# Fitting a minibinder to a Lon N-terminal domain

A helical tyrosine stands out at this site, offering both an aromatic ring to lean on and a hydroxyl for hydrogen bonding. It belongs to our target, a Lon N-terminal domain-containing protein from Photobacterium.

Target sequence: MTKIALLPHTNHLMPNGRMEITLIEPRHLRMMKDALSEKRRFALCMLNEEQKHAEIKQLPAIATLVRILDFNQTEEGFISLIVEGEHCVKLTAVYHEFDGLFSADVTPLLKWPTQPTDTTTVQLADRLEAYFSSNPDKKAYYDDFPYDDICWVSLRWIEIMPIEVHYKQLLMAQDSPKLTIRFLLKLFENT

Starting 64-residue minibinder: MRFRFRNRRRFERLRDELEREFGEPFADFLELLYRLFGDDEELFEELFEQMFKYRDYFFVDVPN

Predicted structure:
């Protein structure tokens, strides 16, 4: 049982995904400093957009452990992080710390092993390549694009899909990409 | 004629039973899942089975 800090966020991060987050509040700056000094790690918790400014009474039970790749100060004096998702964790208990920072007891979830993209799934990879070509700011966070790994491709689609958090949680709870691939193929059936 | 119409009635009974046990938000999500994927019976049944299997996984209460 490991205790970590939590950052609720409306942009969603999956294993091996990369994104930028901006830290404004002192409690989150403390969280970042603890992570950089290897004192305590943190995970991103998914929020639906409508929860962005609401009181948080429940958190999703699955979160993504964060690795900090880079940080910079913004012109406003806030901190911008480039982060990468490591593996998922299951939250077993959530706490408030003295400054309102969330923390939790967690157990690790297994990463999906790599799996080759094949003729039945290549559409997902091709569409993802087109997505990155149309979104260069997102593309710029990555060093390589393993389109030949359908697990990597599927996780990118889970991040991108404009679906409710409980769908994403269901998919992330699986021990393989099989259900996710079927889900994605169904969603793209008419597009 | 086909199984699809009878599946809706069976689904509604199940949904009503689960609403009583787990509450309206759970039943609303199940209804949404059926509406989006109910035309693919195999996929819907697997999604439902996994949703039910992991029902205690989905959310953790934040203490006040």
């Amino acid at each position: 049982m490991t205790k970590i800090a939590l950052l609720p966020h409306t942009n969603h991060l999956m294993p091996n995904g990369r994104m930028e987050i901006t830290l404004i509040e002192p409690r989150h700056l403390r969280m970042m400093k603890d992570a950089l000094s290897e004192k305590r790690r943190f995970a991103l918790c998914m929020l639906n957009e409508e929860q962005k400014h609401a009181e948080i009474k429940q958190l999703p039970a699955i979160a993504t452990l964060v690795r900090i790749l880079d940080f910079n100060q913004t012109e406003e004096g806030f901190i911008s992080l480039i982060v990468e998702g490591e593996h998922c964790v299951k939250l077993t208990a959530v706490y408030h710390e003295f400054d309102g920072l969330f923390s939790a007891d967690v157990t690790p979830l297994l990463k999906w092993p790599t799996q080759p993209t094949d003729t039945t799934t290549v559409q997902l990879a091709d569409r993802l390549e087109a997505y990155f070509s149309s979104n260069p700011d997102k593309k710029a966070y990555y060093d390589d694009f393993p389109y030949d790994d359908i697990c990597w491709v599927s996780l990118r689609w889970i991040e991108i899909m404009p679906i409710e958090v409980h769908y994403k949680q269901l998919l992330m709870a699986q021990d393989s990409p099989k259900l996710t691939i079927r889900f994605l193929l169904k969603l793209f059936e008419n597009t | 004629m086909r199984f699809r119409f009878r599946n809706r009635r069976r689904f509604e009974r199940l949904r009503d039973e689960l609403e009583r046990e787990f509450g309206e938000p759970f039943a609303d999500f199940l209804e949404l899942l059926y509406r989006l994927f109910g035309d693919d019976e195999e996929l819907f049944e697997e999604l439902f089975e996994q949703m039910f299997k992991y029902r205690d996984y989905f959310f953790v209460d934040v203490p006040n």

All structures and binding outcomes here are computed, and none has been measured. Each round makes replacements in the reference, the best design so far.

## Round 1

Problem: What do L30F, in the binder's second helix, and N64D, at its tail end, change?

Solution: Predicted stability stays about the same, and the reference stands. Neither original residue holds a steady target contact. Phe30 makes none either, Asp64 only grazes target His96, and binder Val62 loses touch with target Val94.

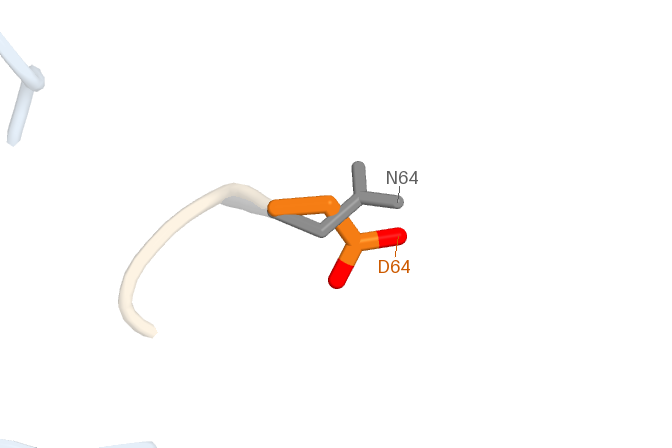
N64D with the old side chain gray and the new one orange; target residues, blue in other close-ups, are too distant to appear. These views use one predicted model apiece and draw its polar contacts as dashes; the text follows the consensus of the predictions, so the two can differ.

## Round 2

Problem: How does the binder respond to F5I in an early loop and Y54K in helix 3?

Solution: The pair is predicted to destabilize the complex. Binder Phe5 has no lasting target contact, while Tyr54 rests against target Ala173. Both positions lose an aromatic ring, but the variant cannot be placed reliably, so the contacts do not reveal which matters.

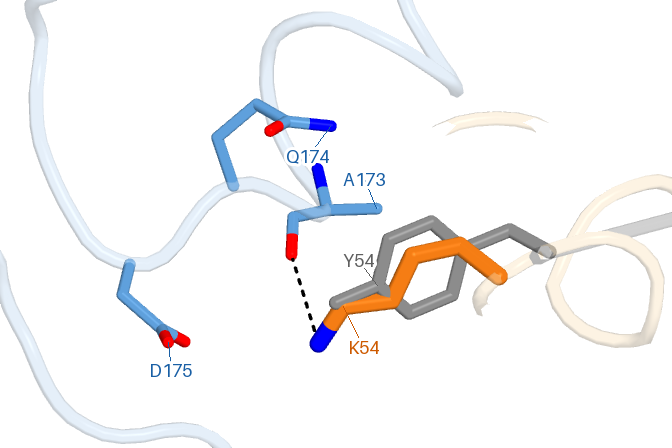
Y54K beside target Ala173, Gln174 and Asp175.

## Round 3

Problem: What happens with F29Q in helix 2 and Y57M in helix 3?

Solution: The complex is predicted to be about as stable, and neither replacement is kept. Binder Phe29 lies against target His166 and Tyr167; Gln29 still touches His166 and makes hydrogen bonds with both, which may compensate for the missing ring. Binder Met57 retains the tyrosine's contact with target Lys90 but not with target Ile62.

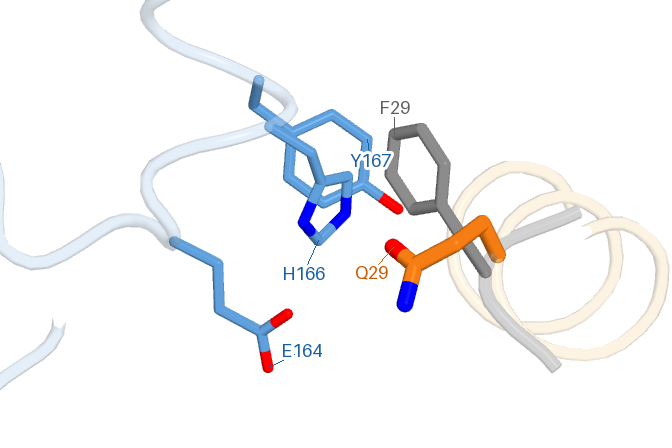
F29Q with target Glu164, His166 and Tyr167.

## Round 4

Problem: What follows from L33I in helix 2 and D39V in the next loop?

Solution: Together they are predicted to destabilize the complex. Binder Leu33 meets target Tyr167, and Asp39 forms a salt bridge with target Lys186. Valine cannot supply that charge, and isoleucine branches closer to the backbone than leucine. Either could contribute, though the variant's placement is uncertain.

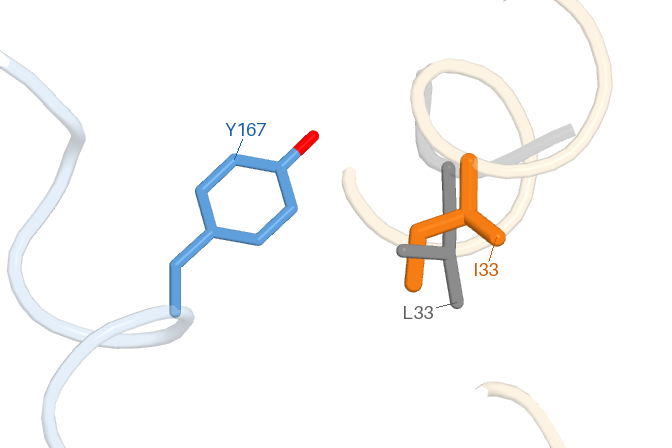
L33I near target Tyr167, overlaid on the earlier design's pose.

## Round 5

Problem: How do two aromatic loop replacements, D40Y and V62W, fare?

Solution: They are predicted to destabilize the complex severely. Binder Asp40 only brushes target Lys186, but Val62 bonds backbone to backbone with target Lys57 and nestles among target Leu59, Val94, His96 and Phe102. Tryptophan is plausibly too bulky there, although no dependable pose emerges and D40Y may share the blame.

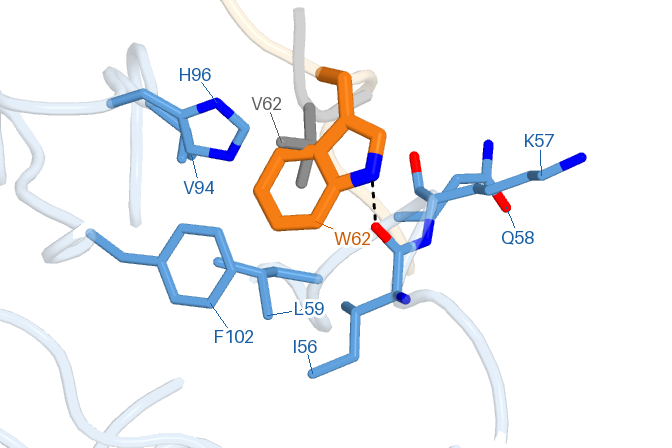
V62W among target Ile56, Lys57, Gln58, Leu59, Val94, His96 and Phe102.

## Round 6

Problem: What is the effect of F37L in helix 2 with L47Q in helix 3?

Solution: A less stable complex is predicted. Binder Phe37 covers target Phe183, Lys186 and Leu187, while Leu47 touches target Leu179 and Phe183. Shrinking one and making the other polar probably weakens this shared hydrophobic patch, but the new contacts cannot be assigned.

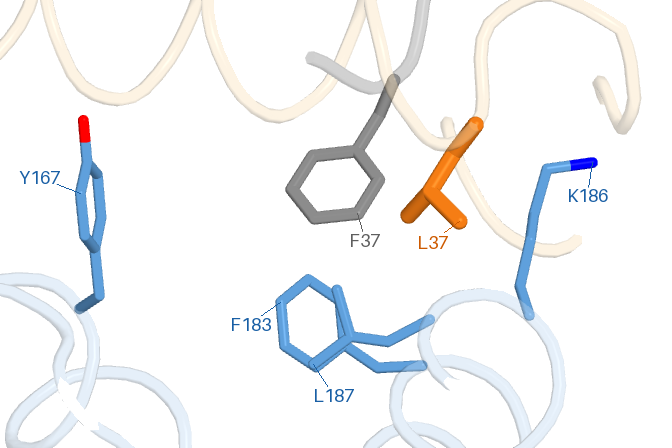
F37L with target Tyr167, Phe183, Lys186 and Leu187.

## Round 7

Problem: Where do the helix replacements F29L and E46N lead?

Solution: This combination is predicted to destabilize the complex, and its pose is unresolved. Binder Glu46 lies along target Leu179 and pairs with target Arg182, a salt bridge that neutral asparagine cannot make. Near target His166, leucine would offer neither phenylalanine's ring nor glutamine's hydrogen bonds. Either loss could be responsible.

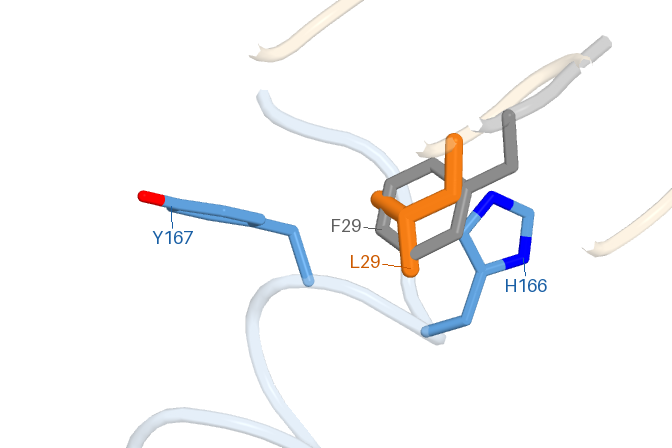
F29L next to target His166 and Tyr167.

## Round 8

Problem: What if Y57M in helix 3 is paired with V62Q in the tail?

Solution: The replacements are predicted to destabilize the complex, leaving no trustworthy pose. Binder Tyr57 touches target Ile62 and Lys90, but methionine appears tolerated in round 3, so suspicion falls on V62Q. Longer, polar glutamine seems ill suited to valine's largely nonpolar pocket.

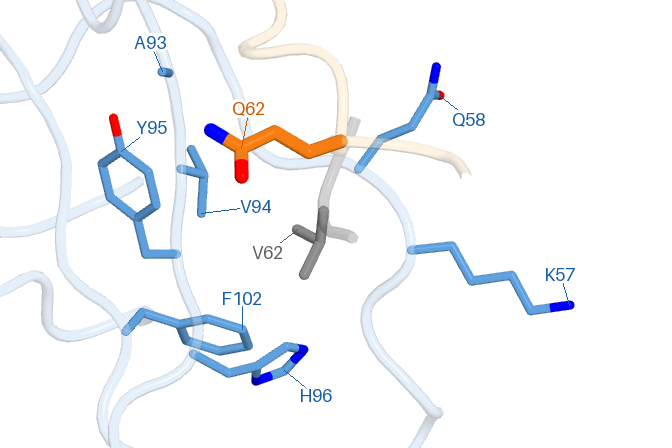
V62Q overlaid on the earlier pose, with target residues including Lys57, Val94, His96 and Phe102.

## Round 9

Problem: What comes of L36N in helix 2 alongside Y54K in helix 3?

Solution: The pair is predicted to stabilize the complex and becomes the reference. Where binder Leu36 hardly reaches target Tyr167, the Asn36 amide makes a hydrogen bond. Binder Lys54 preserves the contact with target Ala173 and adds a hydrogen bond to its backbone.

Elsewhere, binder Phe37 gains target Tyr167 and binder Asp40 forms a salt bridge with target Lys186, while the tail loses contacts with target Pro60 and Ala61. Since Y54K also features in round 2, Asn36 is tempting to credit, but neither replacement is tested alone.

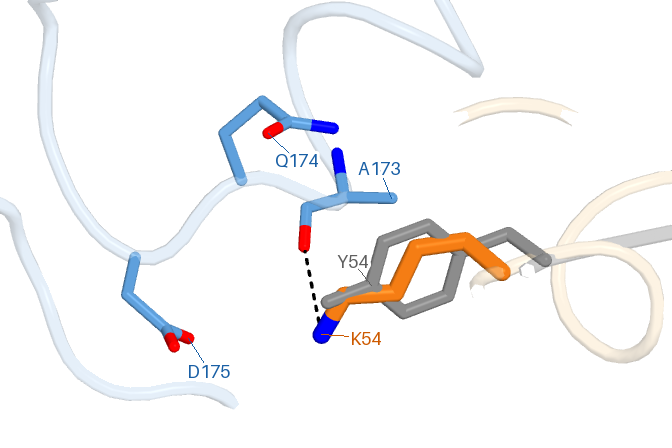
Y54K with target Ala173, Gln174 and Asp175.

## Round 10

Problem: How does this reference take F29H in helix 2 and L43M in helix 3?

Solution: The prediction is a sharply destabilized complex. Binder Phe29 contacts target His166, Tyr167 and Leu170, and Leu43 leans on target Arg182 and Lys186. Polarity alone is a poor explanation, given the earlier tolerance of Gln29. Without a credible pose, the size of the drop remains unexplained.

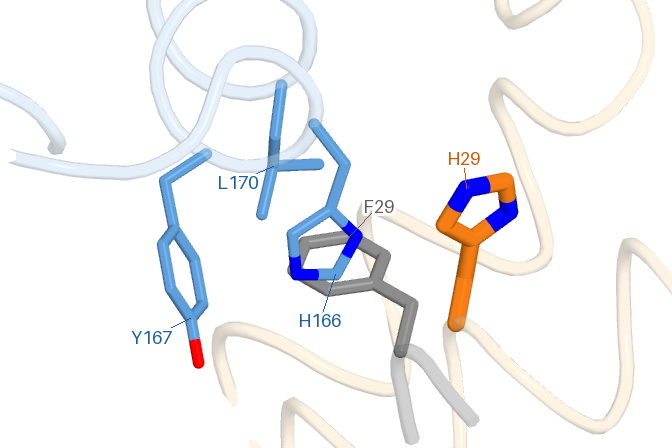
F29H beside target His166, Tyr167 and Leu170.

## Round 11

Problem: What do E46I in helix 3 and V60S in the tail do?

Solution: They are predicted to destabilize the complex. Binder Ile46 only skims target Leu179 and Arg182, and binder Glu42 takes over the salt bridge. Ser60 keeps the backbone hydrogen bond to target Leu59 but loses valine's packing against target Leu59, Leu91 and Val94. Thinner packing at both sites is a likely cause.

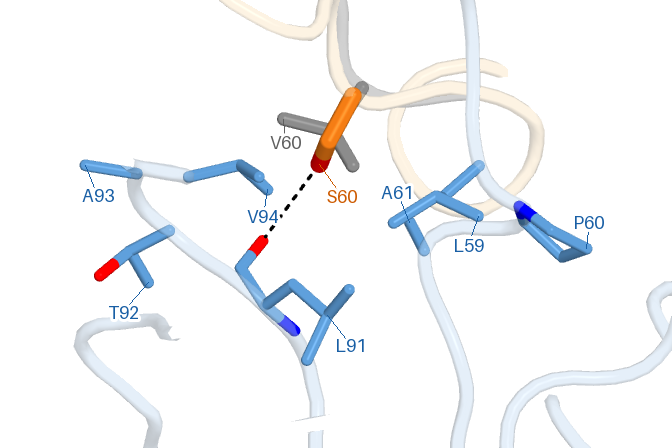
V60S with target residues including Leu59, Ala61, Leu91 and Val94.

## Round 12

Problem: What about two serines, F37S in helix 2 and D40S in the following loop?

Solution: These are predicted to destabilize the complex greatly, and no reliable pose remains. Serine is too small to replace binder Phe37 against target Tyr167, Phe183, Lys186 and Leu187. It also lacks the charge that pairs binder Asp40 with target Lys186, so the losses may compound.

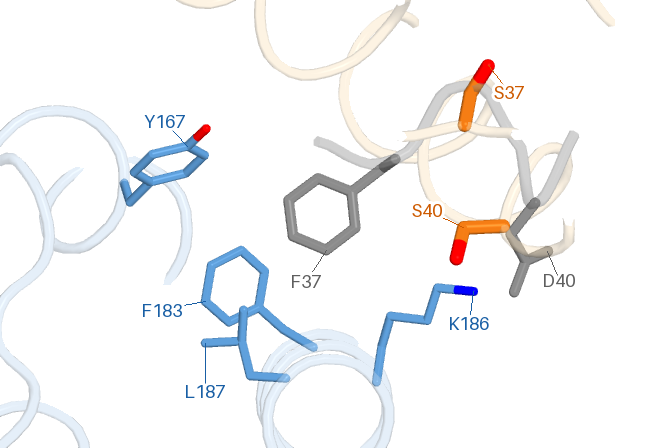
F37S and D40S overlaid on the earlier pose, with target Tyr167, Phe183, Lys186 and Leu187.

## Round 13

Problem: How does F37V in helix 2 play out with E42D in helix 3?

Solution: Predicted stability falls. Binder Val37 reaches only target Phe183, whereas binder position 42 grazes target Arg182 before and after. Binder Lys54 also loses its hydrogen bond, and the tail contacts shift. With leucine, serine and valine all appearing in poorer variants, position 37 seems to need the ring's reach.

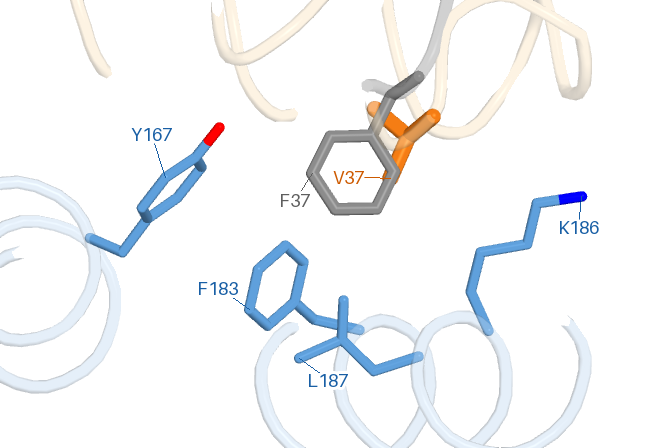
F37V with target Tyr167, Phe183, Lys186 and Leu187.

## Round 14

Problem: What results from F26Y and N36L, both in helix 2?

Solution: A large destabilization is predicted, with no well-defined pose. Restoring binder Leu36 removes the amide that bonds to target Tyr167, which fits a useful role for Asn36. Binder Phe26 has no steady target contact, but an added hydroxyl could disturb the binder's own fold.

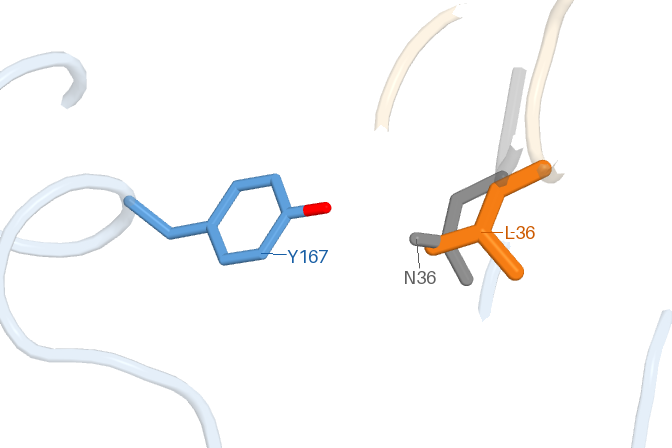
N36L near target Tyr167, overlaid on the earlier pose.

## Round 15

Problem: What do two glutamates in the tail, D61E and P63E, bring?

Solution: They are predicted to stabilize the complex strongly, and both join the reference. Binder Glu61 keeps aspartate's hydrogen bond to target Gln58 and also packs against it. Where binder Pro63 rests on target Val94, Glu63 bonds to it backbone to backbone and touches target Tyr95. Proline has no backbone NH, so the gain may owe more to a new donor than to charge, though the two replacements are not separated.

Farther away, binder Gln50 gains a hydrogen bond to target Gln174 and binder Asp56 a salt bridge to target Lys90. Some contacts lapse, including binder Phe29 with target Leu170.

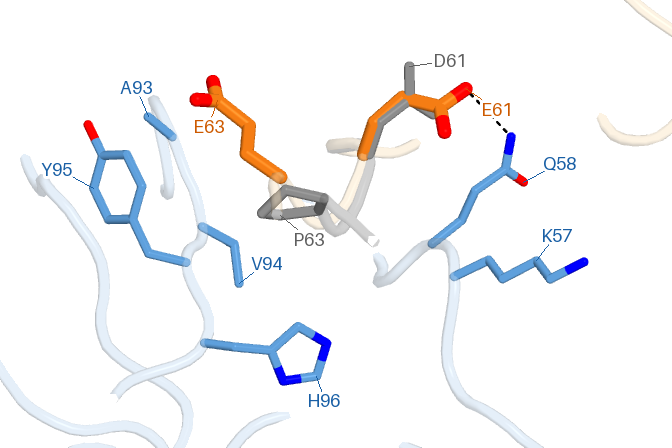
P63E and D61E with target Lys57, Gln58, Ala93, Val94, Tyr95 and His96.

## What this target wants

The best design carries L36N, Y54K, D61E and P63E. It is predicted to form a far more stable complex than the start, with a confidently modelled interface.

Final sequence: MRFRFRNRRRFERLRDELEREFGEPFADFLELLYRNFGDDEELFEELFEQMFKKRDYFFVEVEN

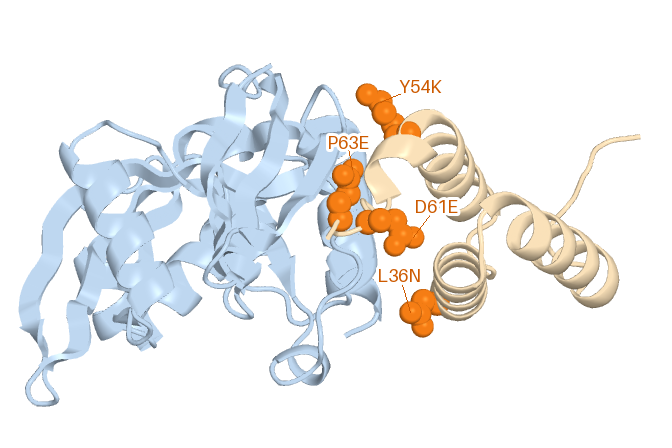
The final complex, with the target pale blue, the binder pale orange and the changed side chains as orange spheres.

On the binder's helices, the predictions favor a large aromatic at position 37 and leucine at 47 over the hydrophobic patch around target Phe183. Polar partners surround this core: binder Asn36, Lys54, Asp40 and Glu46 meet target Tyr167, Ala173, Lys186 and Arg182, respectively. Binder position 29 appears to accept phenylalanine or glutamine.

In the tail, they favor compact valines at 60 and 62, glutamates at 61 and 63, and a backbone free to pair with target Lys57, Leu59 and Val94.

They disfavor shrinking binder Phe37, putting serine at 60 or a bulky or polar residue at 62, and removing the acids that face target Arg182 and Lys186. Because every replacement comes with a partner, these preferences remain inferences.